Designing a minibinder against an ABM domain-containing protein

The starting design is an 82-residue minibinder that lays two helices against an ABM domain-containing protein from a Gammaproteobacteria bacterium. All structures and changes in binding described here come from computation, not measurement.

Target: MKKFICMFTLVFACQAKADDLIESLEPVAAAPQVIVVYRNQCPDNQENAIGMVKELIEYEKASSPIAYSSVPGIWDDGTIGAIDLHQSLEMMERAFEWQQKDESWTAQYNAIVSACGGNEFEPSYMVAK

Starting binder: SDDTPEAKAERMKAIEEALKKLKETLEEIKEVYGDDPEKAYNAIKNYMKQIVSVIVLKEDLNEEEKEYLKKKAQEVLEEVLQ

On binder helix 1, K21 forms salt bridges with target E93 and E97, E28 pairs with target K101, and Y33 hydrogen-bonds to target Q100 and T106. On helix 2, binder Y47, Q50 and V54 gather around target F96, L57 rests against target L89, Y125 and V127, and K45, K49 and K58 pair with target glutamates. Each candidate carries binder mutations made on the running best, initially this design, and is compared with it.

1. What does A43S+K58R do? Predicted binding is improved, and this becomes the running best. On helix 2, S43 only grazes target Q100 and T106, as alanine does. R58 stays against target L89 but loses lysine's salt bridge with E93. Binder Q50 gains a hydrogen bond to target Q100 and V54 gains contacts, while two other salt bridges disappear. Neither mutation can be credited alone.

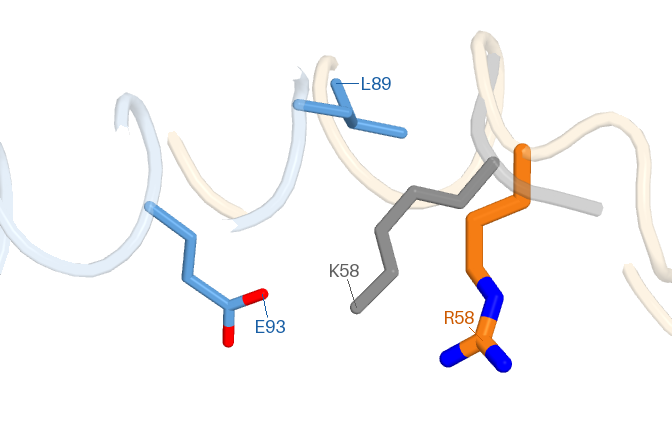
K58R with target L89 and E93; in close-ups the old side chain is gray, the new one orange and target residues blue. Only one of the repeated predictions is pictured each time, with dashes for its possible hydrogen bonds; the discussion ignores those that don't recur across predictions.

2. How does Y33H fare? Predicted binding is essentially unchanged, so the running best stands. Histidine keeps the hydrogen bond to the target's Q100 backbone and the contact with E103, and lies against T106 without bonding to it. A smaller polar ring appears sufficient.

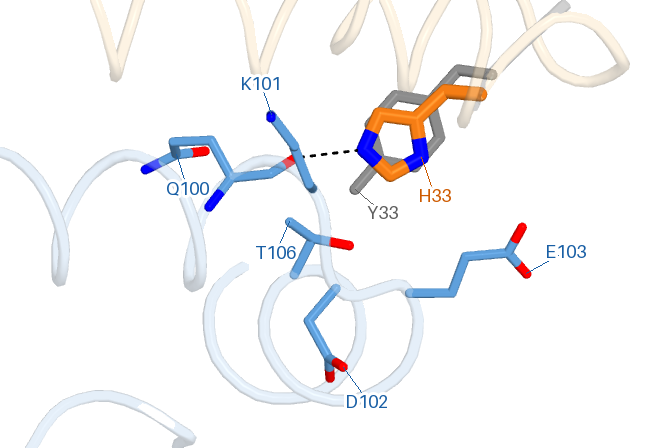
Y33H with target Q100, K101, D102, E103 and T106.

3. What follows from E28D? The candidate is expected to bind about as well, and is not adopted. The shorter acid retains the contact and salt bridge with target K101, and sits near the like-charged target E97 at no evident cost.

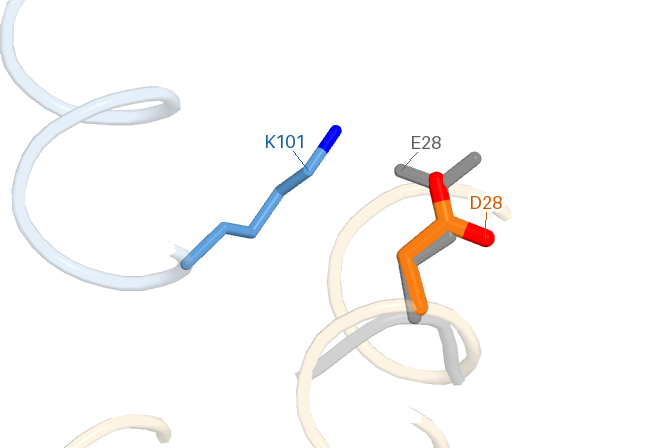
E28D with target K101.

4. What about E28Q+I29M, both on helix 1? This is expected to be a much weaker binder. Glutamine removes the charge that pairs with target K101, and methionine replaces a branched side chain resting on target Q100. The candidate cannot be placed reliably on the target, so its contacts are unknown.

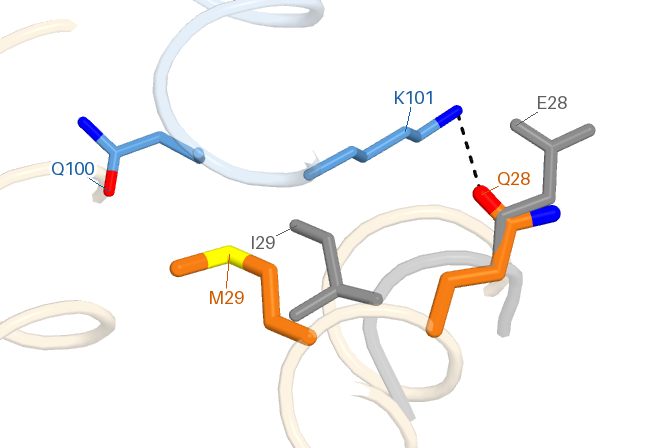
E28Q+I29M with target Q100 and K101.

5. How does K21Y+E28K affect binding? It is predicted to diminish binding sharply, and no trustworthy bound arrangement emerges. The old side chains form salt bridges with target E97 and K101, respectively. Tyrosine lacks the charge for the first, and lysine could repel the second partner.

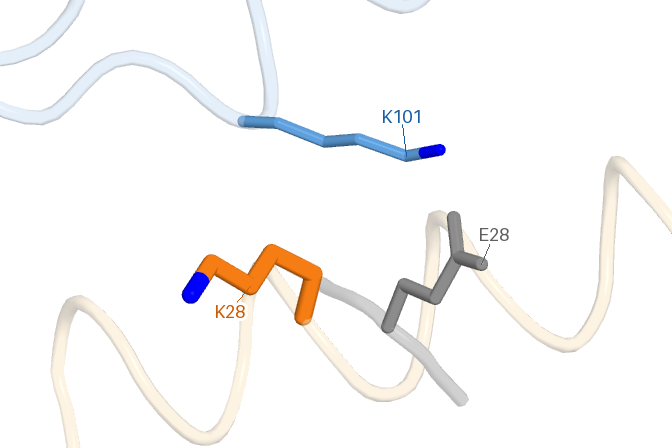
E28K with target K101.

6. What is the effect of Q50F? Predicted binding is greatly reduced. Phenylalanine still touches target F96 but cannot make glutamine's hydrogen bond to target Q100. This helix 2 position seems to need a polar tip as well as contact with the ring.

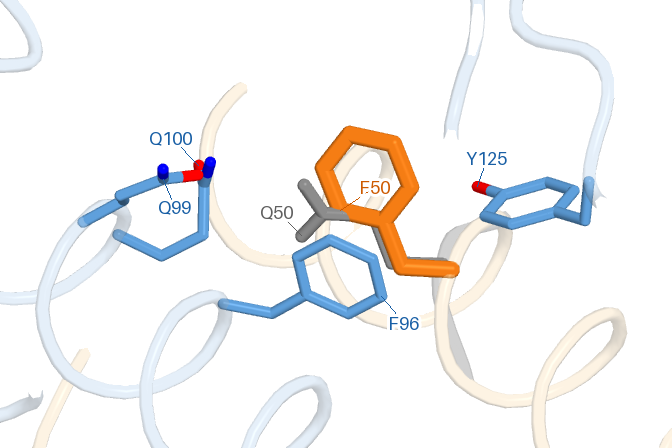
Q50F with target F96, Q99, Q100 and Y125.

7. How does E28Y+V54L compare? A much weaker binder is expected, with no dependable placement. Tyrosine removes the acid facing target K101, while leucine adds bulk where valine fits against target L89, E93 and F96. Either change could be responsible.

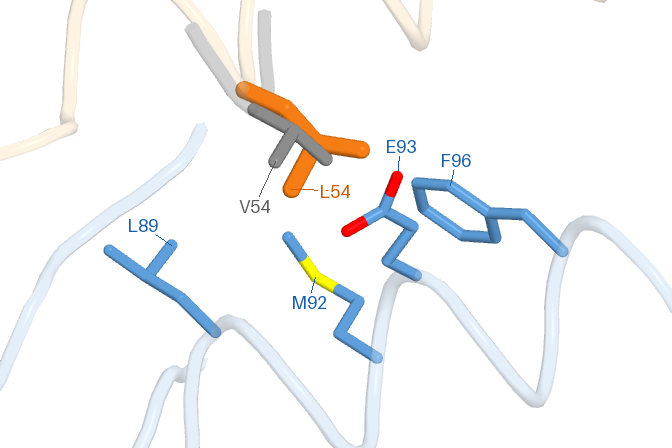
V54L with target L89, M92, E93 and F96.

8. What happens with T25R+Y33N? Predicted binding falls steeply. On helix 1, R25 adds a salt bridge to threonine's contact with target E97, but approaches the positive target K101. N33 loses all of tyrosine's steady contacts. New interactions elsewhere apparently fail to make up for the missing ring, the possible repulsion, or both.

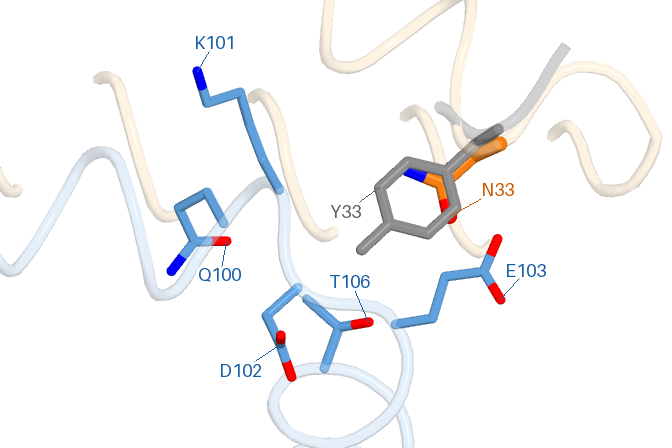
Y33N with target Q100, K101, D102, E103 and T106.

9. What does V32I do? It is predicted to boost binding and is carried forward. Isoleucine on helix 1 meets the same target residues as valine, K101 and E103, perhaps covering their hydrocarbon stems more fully. Binder Y33 also gains a hydrogen bond to the target's D102 backbone, and Q50 gains one to target Q99.

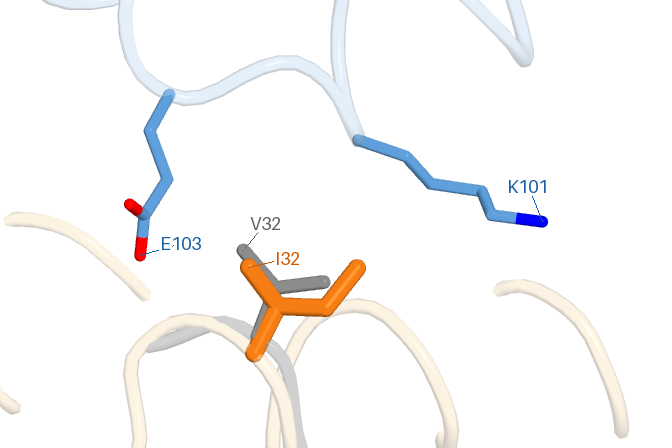
V32I with target K101 and E103.

10. What comes of N46M+I51L, both on helix 2? Predicted binding is strongly reduced. Asparagine only skims the target, whereas M46 settles against target Y109 and F121. L51 largely loses isoleucine's contact with target E93. Binder Q50 also loses its hydrogen bond to target Q100, which may outweigh the new nonpolar contact.

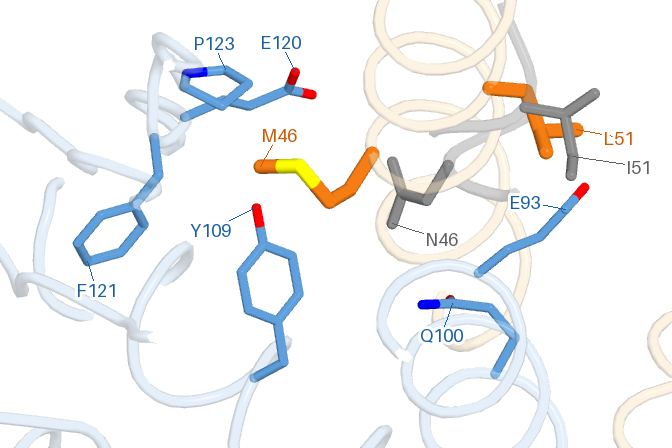
N46M+I51L with target E93, Q100, Y109, E120, F121 and P123.

11. How does I44V+D60E fare? It is expected to be a stronger binder and becomes the running best. Position 44 on helix 2 has no lasting target contact with either residue, and E60, in a loop, just brushes target K129, which aspartate does not steadily reach. Binder R58 gains a salt bridge with target E93, while S43 loses hydrogen bonds to target Q100. These mixed shifts do not clearly explain the gain.

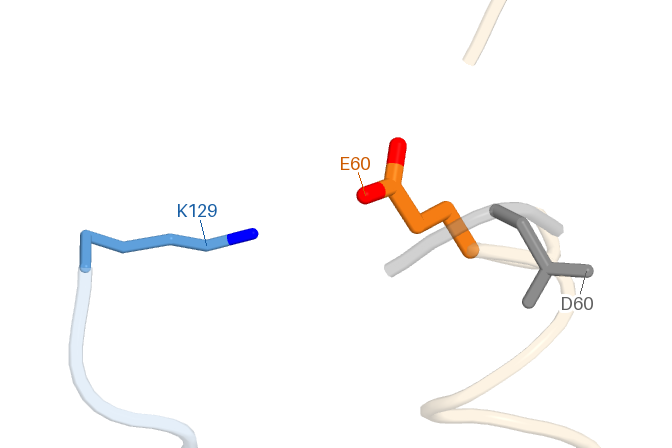
D60E with target K129, the old binder overlaid on the new pose.

12. What about Y33N+S43Y? The pair is predicted to diminish binding greatly. Y43 reaches further than serine, touching target T106 and N110 and bonding to the T106 backbone. N33, however, gives up tyrosine's hydrogen bonds and hardly reaches target Q100. Binder Q50 loses its bond to Q100 too. A ring at 43 seems no replacement for one at 33.

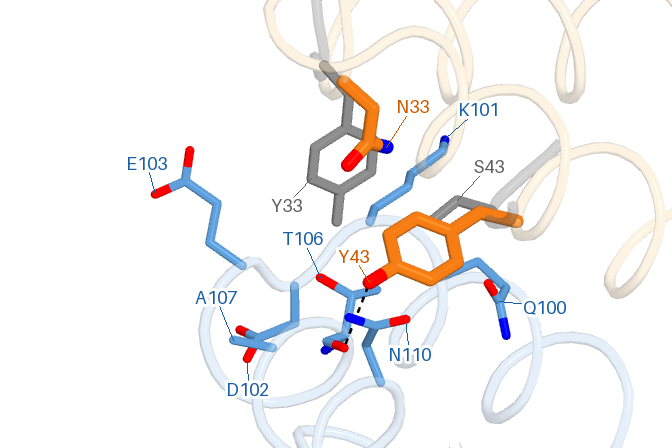
Y33N+S43Y with target Q100, D102, E103, T106 and N110.

13. What does N46L do? Predicted binding drops markedly. Leucine turns asparagine's glancing contacts into closer ones with target Y109 and P123, but binder Q50 loses its hydrogen bond to target Q100, and Y33 no longer rests against that residue. As with methionine, a hydrophobic side chain here may unsettle the neighbouring interface.

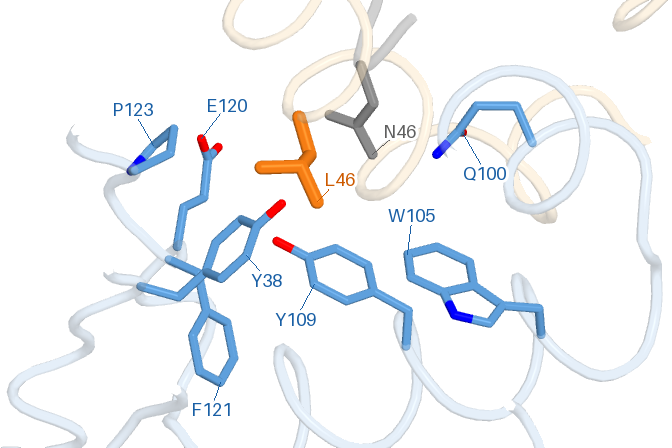
N46L with target Q100, Y109, E120, F121 and P123.

14. How does K21R+Y33H compare? Predicted binding is about level, and the running best stays. R21 loses lysine's salt bridge with target E93. H33 has fewer contacts than tyrosine but retains the bond to the target's Q100 backbone and still touches T106, suggesting these are the more important ones.

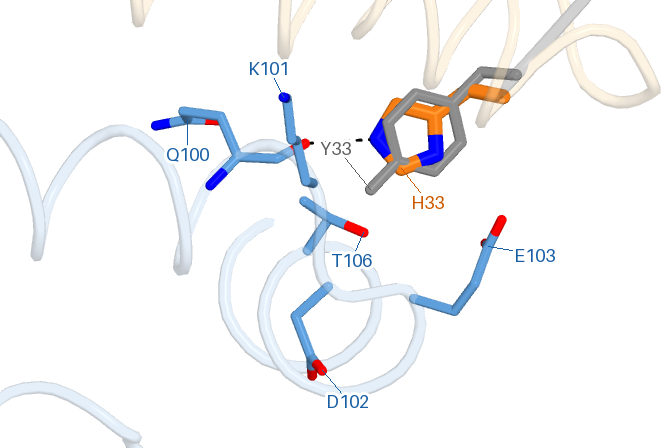
Y33H with target Q100, K101, D102, E103 and T106.

15. What follows from E28I+E60P? This is expected to be a far weaker binder, and its position on the target is uncertain. Isoleucine cannot form glutamate's salt bridge with target K101. Proline removes a faint contact with target K129 and may constrain the binder's loop.

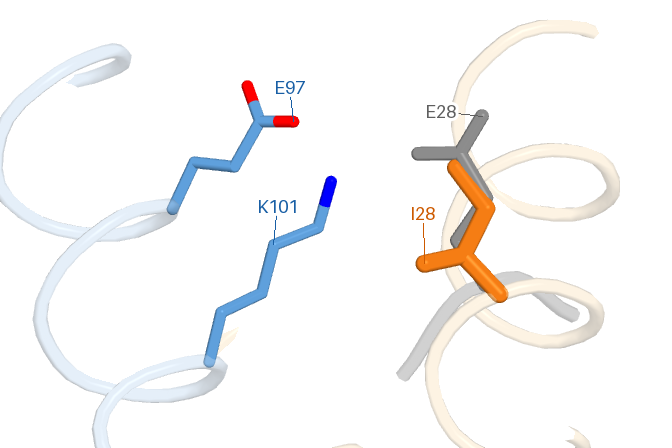
E28I with target E97 and K101, the variant overlaid on the earlier design's pose.

16. What is the effect of I32Y+Q50V? Predicted binding is much reduced. Y32 keeps the contact with target K101 and adds a bond to its backbone, but neighbouring Y33 loses interactions with target D102, E103 and T106. V50 touches target F96 without bonding to Q100. Crowding on helix 1 and the lost polar tip may both contribute.

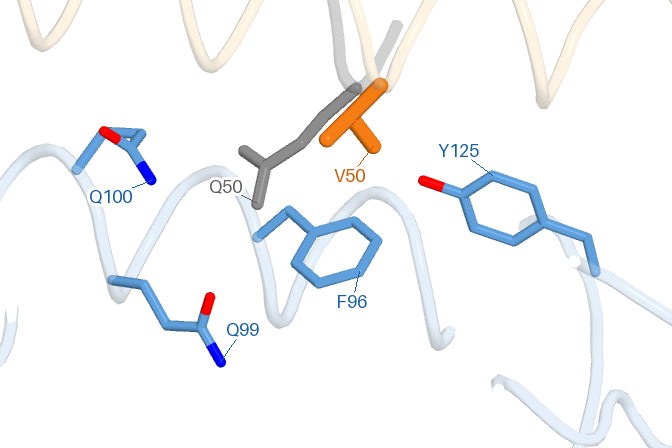
Q50V with target F96, Q99, Q100 and Y125.

17. What happens with Q50M+V54E? The pair is predicted to diminish binding severely, leaving no credible bound model. Methionine lacks the amide that bonds to target Q100. Glutamate puts a negative charge where valine meets target F96 and the acidic E93, plausibly a poor match for both.

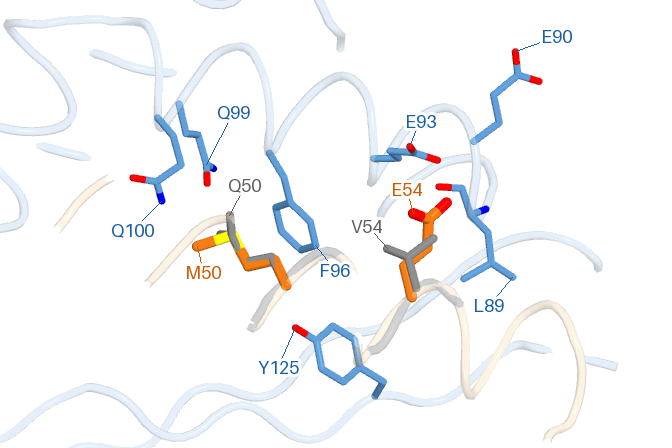
Q50M+V54E with target L89, E93, F96, Q100 and Y125, the variant overlaid on the earlier design's pose.

18. How does L57W fare? A much weaker binder is expected. Tryptophan keeps leucine's contacts with target L89, Y125 and V127 and adds M126. Binder V54 and R58 gain contacts too, but K21 and K45 lose their salt bridges with target E93 and E120. The large ring may shift the binder's overall seating.

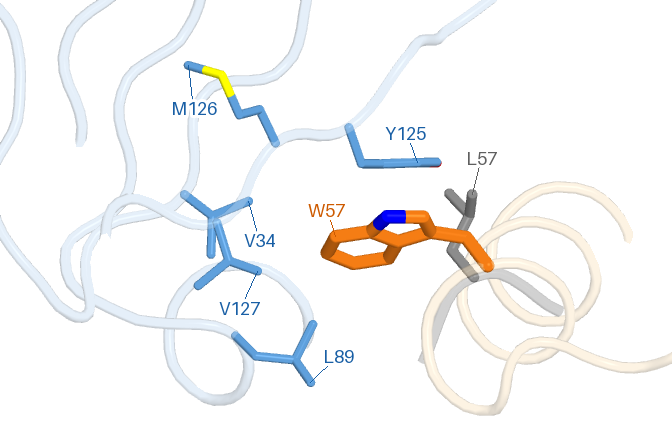
L57W with target L89, Y125, M126 and V127, the old binder overlaid on the new pose.

The best design overall is candidate 11, carrying V32I+A43S+I44V+K58R+D60E. Its modelled interface is confident, and it is expected to be a much stronger binder than the start.

Final binder: SDDTPEAKAERMKAIEEALKKLKETLEEIKEIYGDDPEKAYNSVKNYMKQIVSVIVLREELNEEEKEYLKKKAQEVLEEVLQ

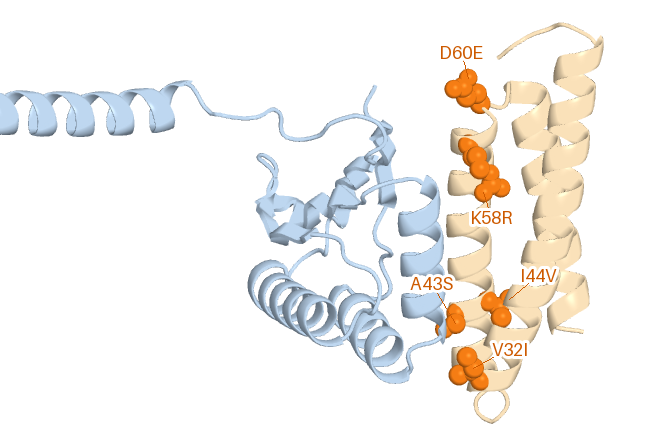
The whole final complex, with the target pale blue, the binder pale orange and side chains that differ from the start as orange spheres.

For this target, the predictions favor two helices with a compact nonpolar core and well-placed polar partners. On helix 2, binder Y47, Q50 and V54 cover target F96, and L57 meets target L89, Y125 and V127. Position 50 favors glutamine, whose amide can bond to target Q100. On helix 1, position 33 favors a polar ring, tyrosine or histidine, reaching target Q100 and T106, while position 32 favors isoleucine over valine against target K101. Position 28 appears to want an acid for K101, although every non-acidic replacement comes with a second mutation. Binder K21, K45 and R58 supply salt bridges to target E93 and E120, with the one from K21 apparently dispensable.

The predictions argue against nonpolar replacements for binder N46 or Q50 and against tryptophan at 57. Less certainly, since they appear only in pairs, they disfavor asparagine at 33 and a larger or charged residue at 54. Extra contact at one position tends not to help predicted binding when it costs the hydrogen bonds and salt bridges already in place.